# Fitting a minibinder to a pentapeptide repeat protein

The target is a pentapeptide repeat-containing protein from Haemophilus, possibly just one domain of it. The site lies at the C-terminal end of this sequence, where a short strand runs between loops.

Target sequence: MYIAIKDETLNEILEQHEIWVRSNKEQGKQAKFSGYTLANKIISNKDLLEASFYGAALVNTTFENTRLENTDFKDTKAIDANFYNCNLTNSNFSLADLTNANFHNSNILNAKF

Starting binder, 63 residues: SQLDSIRDMVKSVGLPVDEELLSELQESAKFDIHHKRSEETGLQQTIEVTDAEGKTVTFIRKN

Predicted complex (target, then binder):
């Protein structure tokens, strides 16, 4: 059973992750979305390097112009997910449900499925 | 390579990896990729891939 993420919680997690990346992991907090559903959310222009969506639901979730290198998408329910102009290098989608997912103008170098 | 990841994606959904179709794509920095499950074809799945030169191939199970 998933917890619907509130916008304010999502924004706080994203802000903390940005700090985490820019401080070379010395400040802020790595984004972890396990147990959440981000259904119908749109995430744009973010740096999500090494974020974790392990075990999250991303039904009809859209990522736009977003850095998703080395991101953990294992065991995600990503039905109808959309990735527009994203960098997904070294991401891991093992055991993910990508039914009807769309990767438009995106880099999937070394991604695992 | 990106083509290696595309092969992995095709394999992951149980579609046959048609190496001749894969060889028609040019390696590039970005691809358009759409996974689709069609009810009209009896729940058949497809993966459609378009490379930077505009070449489109579709991976599908044929009966």
């Amino acid at each position: 059973m998933y917890i619907a993420i509130k916008d304010e919680t999502l924004n706080e997690i994203l802000e903390q992750h940005e700090i985490w990346v820019r401080s070379n992991k010395e400040q802020g907090k790595q984004a972890k979305f396990s147990g959440y559903t981000l259904a119908n959310k749109i995430i744009s222009n973010k740096d999500l390097l090494e974020a974790s969506f392990y075990g999250a639901a991303l039904v009809n979730t859209t990522f736009e112009n977003t850095r998703l290198e080395n991101t953990d998408f294992k065991d995600t329910k990503a039905i109808d997910a959309n990735f527009y102009n994203c960098n997904l290098t070294n991401s891991n989608f093992s055991l993910a449900d990508l039914t009807n997912a769309n990767f438009h103008n995106s880099n999937i170098l070394n991604a695992k499925f | 390579s990106q083509l290696d990841s595309i092969r992995d994606m095709v394999k992951s959904v149980g579609l046959p990896v048609d190496e001749e179709l894969l060889s028609e794509l040019q390696e590039s920095a970005k691809f358009d990729i759409h996974h689709k499950r069609s009810e009209e074809t009896g729940l058949q799945q497809t993966i459609e891939v378009t490379d930077a030169e505009g070449k489109t191939v579709t991976f599908i199970r044929k009966n």

The binder's first strand pairs with the target's backbone between Asn100 and Ser106, while its first helix lies against target Phe103, Ile108 and Phe113. Residues numbered 85 and above belong to the target, and every substitution is in the binder.

All structures and binding outcomes here are computed predictions, and none has been measured in the lab.

## 1. Phe31 and His35

This variant has leucine in place of Phe31 and methionine in place of His35. Phe31 pairs backbones with target Asn105 and Ser106. His35 does so with Asn100 and Ala101, while its side chain rests on Thr99 and hydrogen-bonds to the Leu98 and Asn100 backbone.

Were the binder to take on both, predicted binding would hardly change, so the starting design stays. The backbone pairing survives, and Met35 trades the histidine's side-chain contacts for packing on Leu98. That shared backbone may be what matters most.

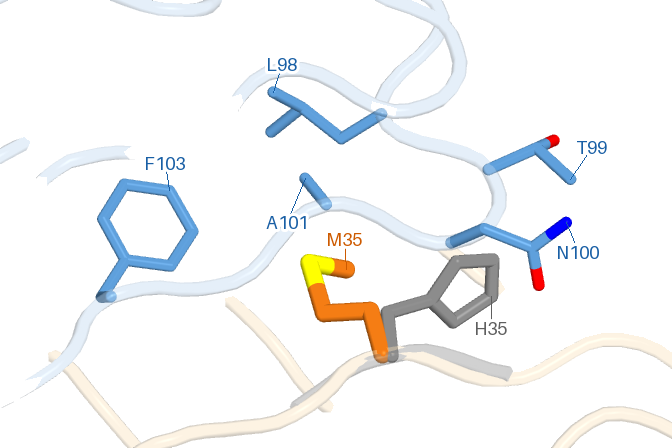
Methionine (orange) in place of binder His35 (gray), with target Leu98, Thr99, Asn100, Ala101 and Phe103 in blue. Dashes in these pictures mark polar contacts in a single prediction; some don't hold up in repeat predictions, and the text doesn't count them.

## 2. Met9 and His34

Next come leucine in place of Met9, which sits against target Phe103 and Phe113, and tryptophan in place of His34, which only grazes Asn100 through Asn102.

If both are made, the binder is predicted to bind far worse. Leu9 still reaches both phenylalanines and Trp34 lies on Asn102 and His104, so the contacts explain little, and neither substitution can be singled out.

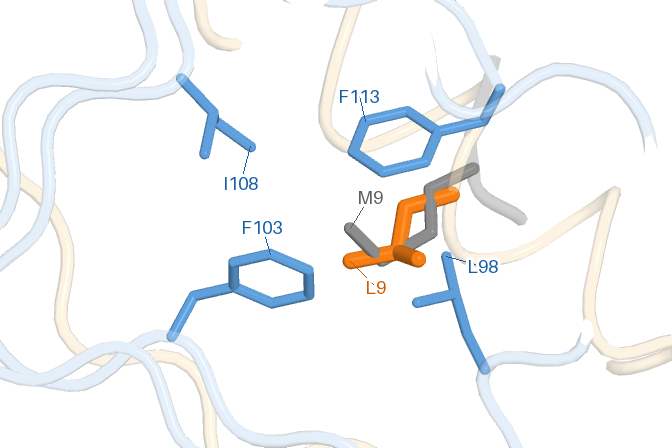
Leucine in place of Met9, near target Leu98, Phe103, Ile108 and Phe113.

## 3. Asp32

Here the binder has glutamate in place of Asp32, a strand residue that leans on target His104 and hydrogen-bonds to it and to the Asn105 backbone.

Under this substitution, predicted affinity drops sharply, and the binder has no reliable placement. The charge is unchanged, so length is the likely problem: an extra methylene could carry the carboxylate past its partners.

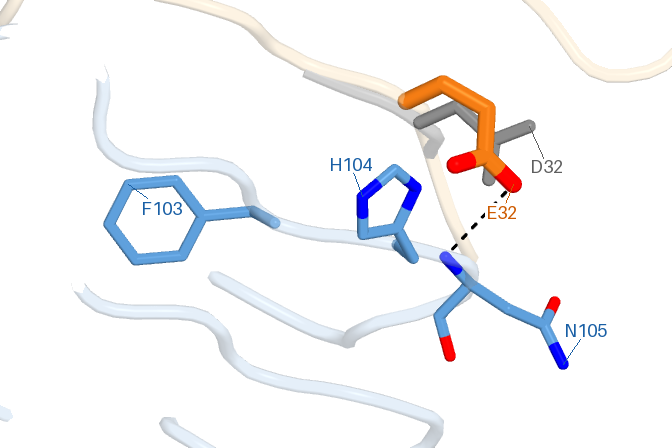
Glutamate in place of Asp32, beside target Phe103, His104 and Asn105.

## 4. Asp8 and Ala29

This variant puts glycine in place of Asp8, which touches target Phe113 and bonds to its backbone, and leucine in place of Ala29, which brushes Ser106 and Asn107.

In short, predicted binding moves in neither direction, and the pair is left behind. Gly8 scarcely reaches Phe113, Leu29 remains peripheral, and binder Gln2 stops packing on Asn107. The Asp8 contacts seem dispensable, at least alongside Leu29.

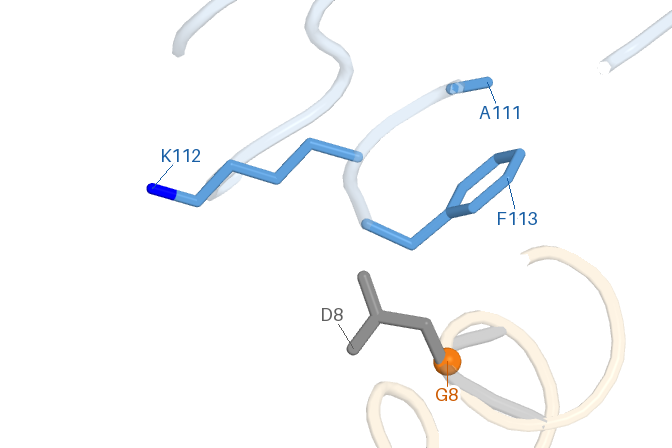
Glycine in place of Asp8, near target Ala111, Lys112 and Phe113.

## 5. Ile6 and Ile33

Now we have threonine in place of Ile6, which skims target Ile108, and arginine in place of Ile33, which pairs backbones with Phe103 and packs against Phe103 and Ile108.

This variant probably binds far worse, according to the prediction, and no dependable complex emerges. A charge pushed into that hydrophobic patch is a plausible cause, though the threonine may contribute.

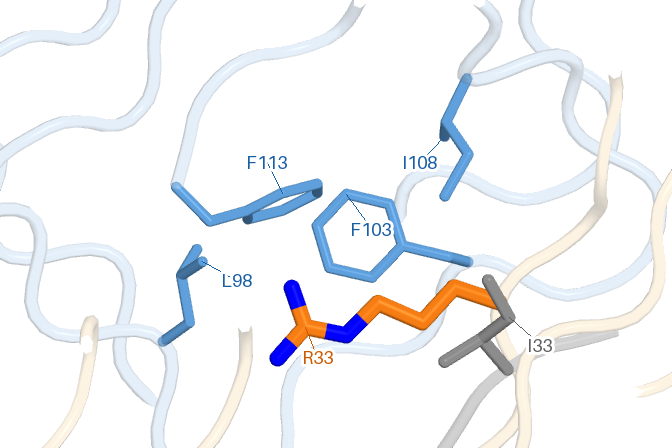
Arginine in place of Ile33, among target Leu98, Phe103, Ile108 and Phe113.

## 6. Gln2

This variant has serine in place of Gln2. The glutamine, early in the helix, lies against target Asn107 and Leu109 and hydrogen-bonds to Asn107 and the backbone of Ile108 and Leu109.

Were the binder to adopt it, the predicted result would be an improvement, making this the best design so far. Ser2 only brushes Ile108 and Leu109, but binder Ser5 shifts its packing from Ile108 to Ala111, and Ile6 settles on Ile108. A smaller side chain may let the helix seat more comfortably, even at the cost of hydrogen bonds.

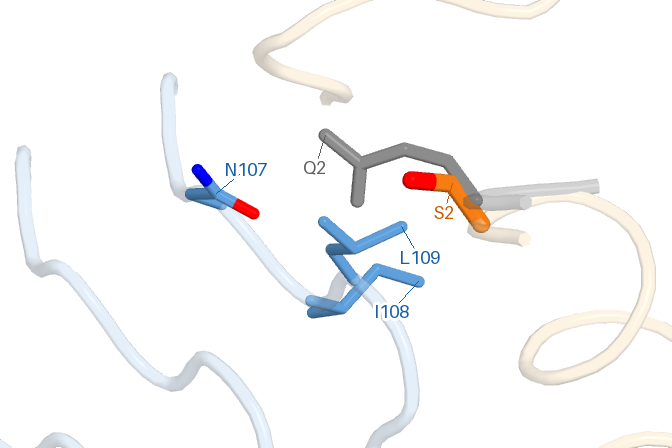
Serine in place of Gln2, beside target Asn107, Ile108 and Leu109.

## 7. Phe31

With Ser2 carried forward, we turn to lysine in place of Phe31, whose backbone pairs with target Asn105 and Ser106.

If this substitution is made, the binder is expected to bind far worse, and its position becomes uncertain. Since leucine was tolerated in variant 1, a sizeable hydrophobic side chain may be needed here, perhaps to support the binder's own fold.

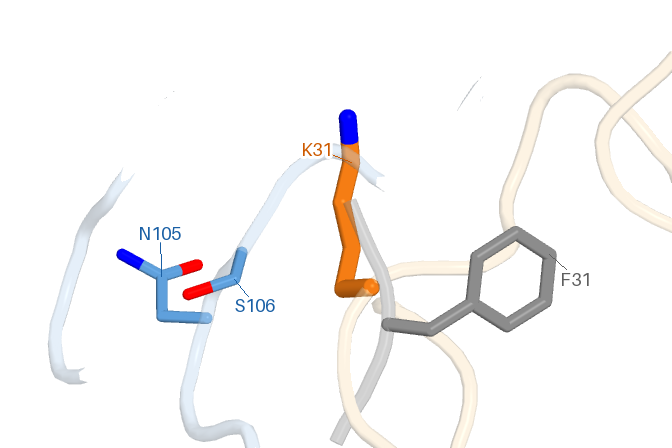
Lysine in place of Phe31, laid onto the earlier design's pose beside target Asn105 and Ser106.

## 8. Ser1

The substitution here is aspartate in place of Ser1, whose backbone hydrogen-bonds to target Asn110.

Under this change, computed affinity goes down. The bond persists and binder Lys30 gains contact with Asn107, so the contacts offer no clear reason.

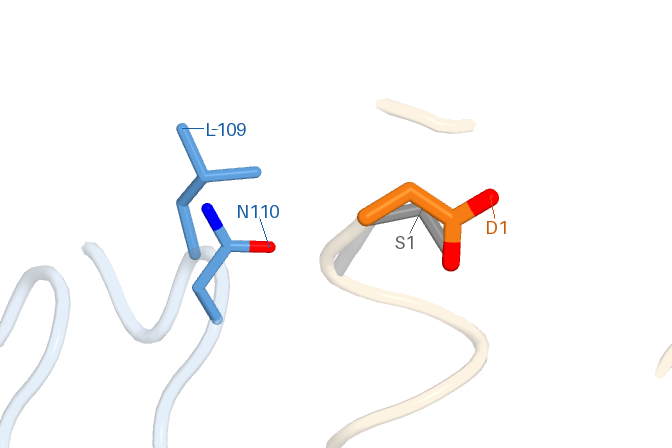
Aspartate in place of Ser1, near target Leu109 and Asn110.

## 9. Ser12 and Ala29

This variant combines glutamate in place of Ser12, which rests on target Phe113, with serine in place of Ala29, whose backbone now bonds to Asn107.

For this pair, the predicted direction of binding is downward. Both contacts remain, and binder Ser5 also reaches Phe113. A carboxylate may sit poorly against that ring, but the two substitutions cannot be separated.

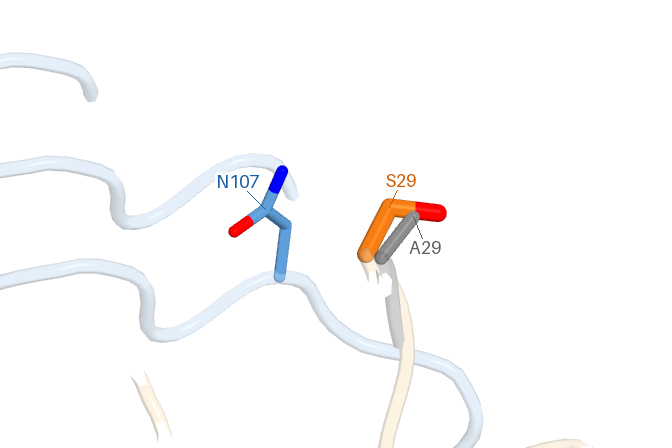
Serine in place of Ala29, next to target Asn107.

## 10. Ser2 and Met9

Next are aspartate in place of Ser2, which lightly touches target Ile108 and Leu109, and serine in place of Met9, the helix's contact with Phe103 and Phe113.

The variant is predicted to bind far worse, with no convincing docked arrangement. Serine probably leaves the aromatic rings uncovered, and aspartate brings charge near hydrophobic residues. Either could be responsible.

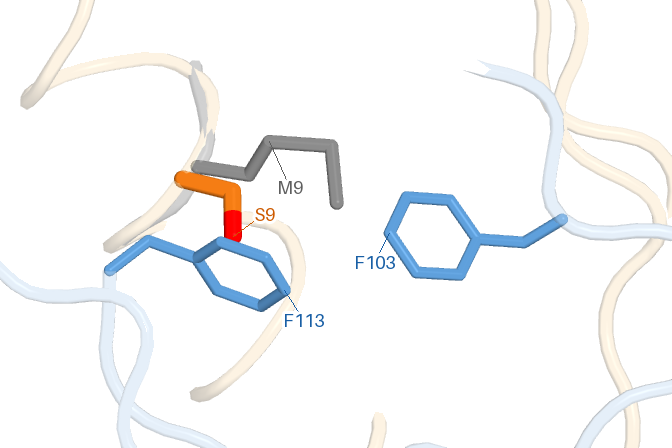
Serine in place of Met9, laid onto the earlier design's pose near target Phe103 and Phe113.

## 11. His34 and Ile60

Here we have tryptophan in place of His34, on the fringe of target Asn100 through Asn102, and threonine in place of Ile60, which has no lasting target contact.

Were the binder to take on both, the result would be a large predicted loss. Trp34 packs on Asn102, while neighboring His35 gives up Thr99 and its side-chain hydrogen bonds, moving against Leu98 and Phe103. Tryptophan also featured in variant 2, which casts suspicion on its bulk, although it never appears alone.

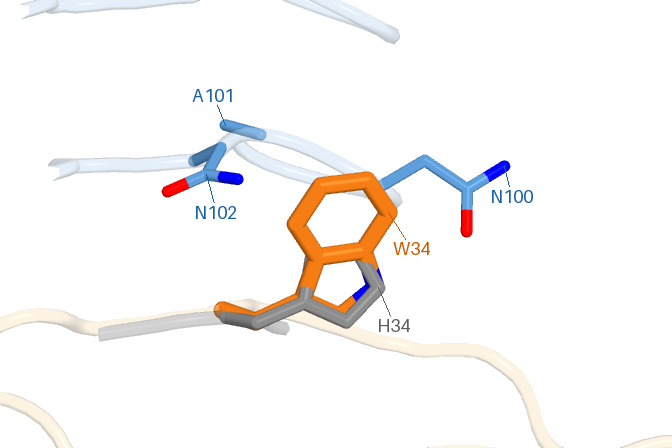
Tryptophan in place of His34, beside target Asn100, Ala101 and Asn102.

## 12. Met9 and Asp32

This variant has phenylalanine in place of Met9, which contacts target Phe103 and Phe113, and asparagine in place of Asp32, which engages His104 and the Asn105 backbone.

If both are made, the binder is predicted to bind better, and this becomes the best design so far. Phe9 keeps both aromatic partners and extends to Leu98. Asn32 loses the hydrogen bond to His104 but retains the other contacts. Elsewhere, binder Ile6 eases off Ile108 and His35 loses its bond to Leu98.

The ring plausibly fills the hydrophobic patch more fully, while asparagine preserves aspartate's length. Their separate contributions are unknown.

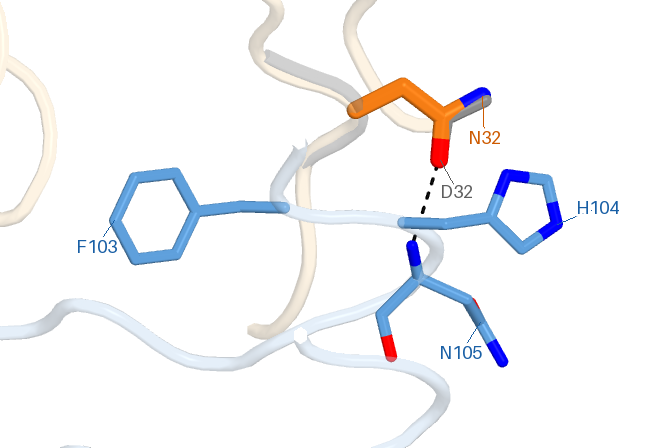
Asparagine in place of Asp32, beside target Phe103, His104 and Asn105.

## 13. Ile6 and Ser38

With Ser2, Phe9 and Asn32 carried forward, this variant adds arginine in place of Ile6, at the edge of target Ile108, and histidine in place of Ser38, which makes no consistent target contact.

Under these substitutions, modelled affinity falls steeply and the binder finds no well-defined position. Variant 5 also made position 6 polar, so it may need to stay hydrophobic, but both cases involve a second substitution.

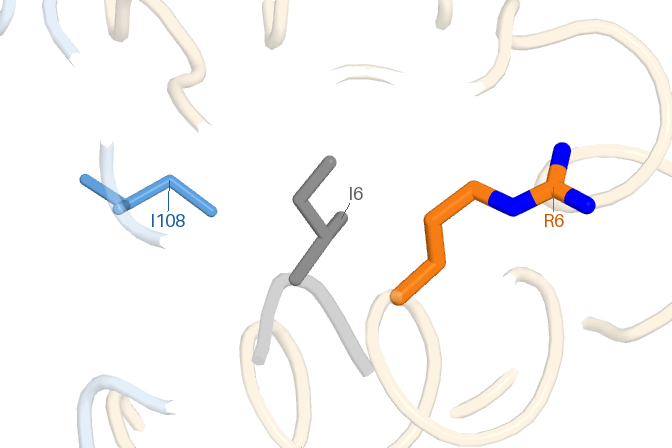
Arginine in place of Ile6, laid onto the earlier design's pose near target Ile108.

## 14. Phe31

Now comes valine in place of Phe31, the strand residue paired with target Asn105 and Ser106.

The predicted trend in binding is downward. Yet the pairing holds, Val31 and Ser5 pack on target Ile108, and Asn32 gains a hydrogen bond to His104. Added contacts evidently guarantee nothing. Valine may be too small for a role that phenylalanine and leucine can fill.

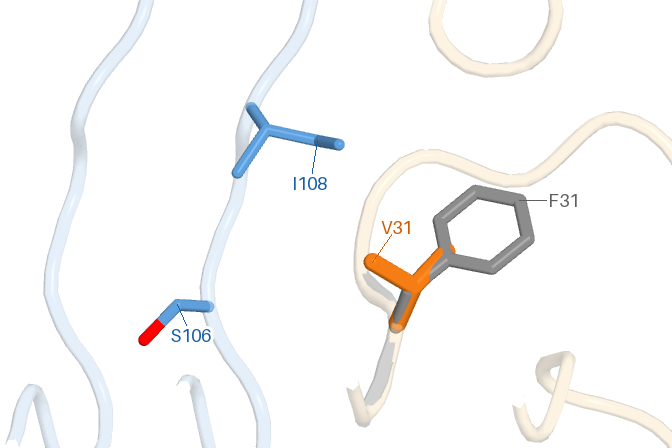
Valine in place of Phe31, near target Ser106 and Ile108.

## 15. Asn32

This variant has serine in place of Asn32, which rests on target His104 and bonds to the Asn105 backbone.

It probably binds about equally well, by prediction, so Asn32 stays. Ser32 keeps the Asn105 bond without packing on His104, while binder Ser2 and Ile6 close in on Ile108. Considering glutamate's result, a short polar side chain that reaches Asn105 seems to be what counts.

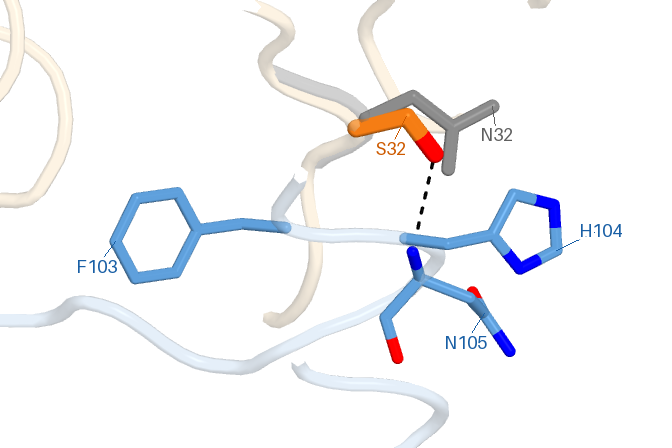
Serine in place of Asn32, beside target Phe103, His104 and Asn105.

## 16. Ser1

Here the binder has proline in place of Ser1, whose backbone bonds to target Asn110.

Were it adopted, the result would be a large loss of predicted binding. Pro1 merely grazes Leu109 and Asn110, the hydrogen bond disappears, and binder Asn32 stops packing on His104. Proline's ring may constrain the backbone awkwardly, though aspartate's setback suggests this bond is only part of the story.

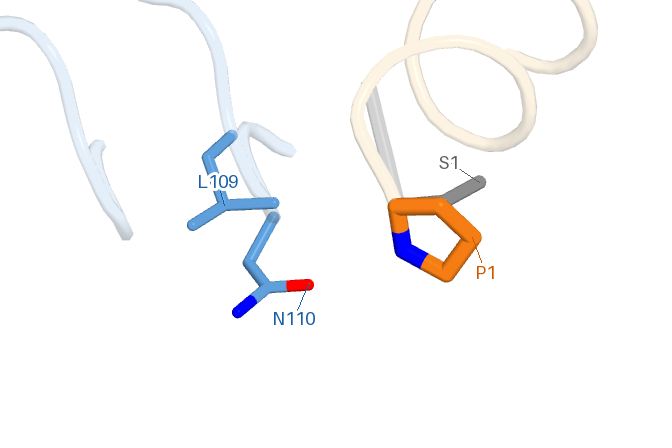
Proline in place of Ser1, near target Leu109 and Asn110.

## What this target wants

The best design overall is variant 12, predicted to bind far better than the start through a confidently modelled interface. It carries serine in place of Gln2, phenylalanine in place of Met9 and asparagine in place of Asp32.

Final binder: SSLDSIRDFVKSVGLPVDEELLSELQESAKFNIHHKRSEETGLQQTIEVTDAEGKTVTFIRKN

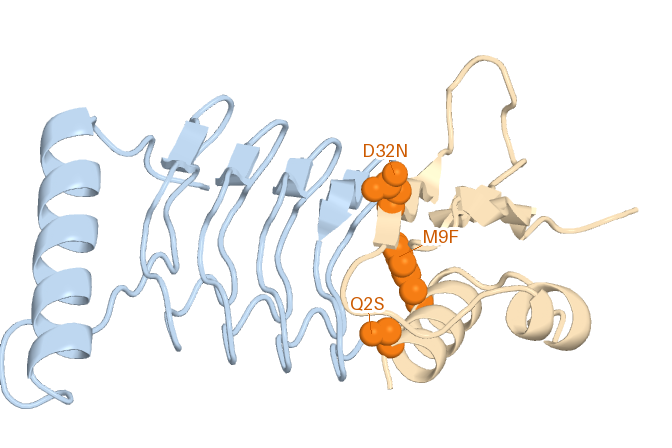
The whole final complex, with the target pale blue, the binder pale orange and the side chains that differ from the start as orange spheres.

The predictions favor a binder strand that pairs with the target's backbone through positions 31, 33 and 35. They prefer a large hydrophobic residue at 31 and a short polar one at 32, within reach of target Asn105. Hydrophobic side chains, Phe9 and Ile33 in the best design, cover the patch formed by target Leu98, Phe103, Ile108 and Phe113. Along the helix, serine is favored at positions 1 and 2, and Ser5 bonds to the backbone of target Ile108, Asn110 and Ala111.

The predictions argue against aspartate or proline at binder position 1, lysine or valine at 31, and glutamate at 32. More tentatively, since these changes came in pairs, they disfavor tryptophan at 34 and polar or charged residues at 6, 9 and 33.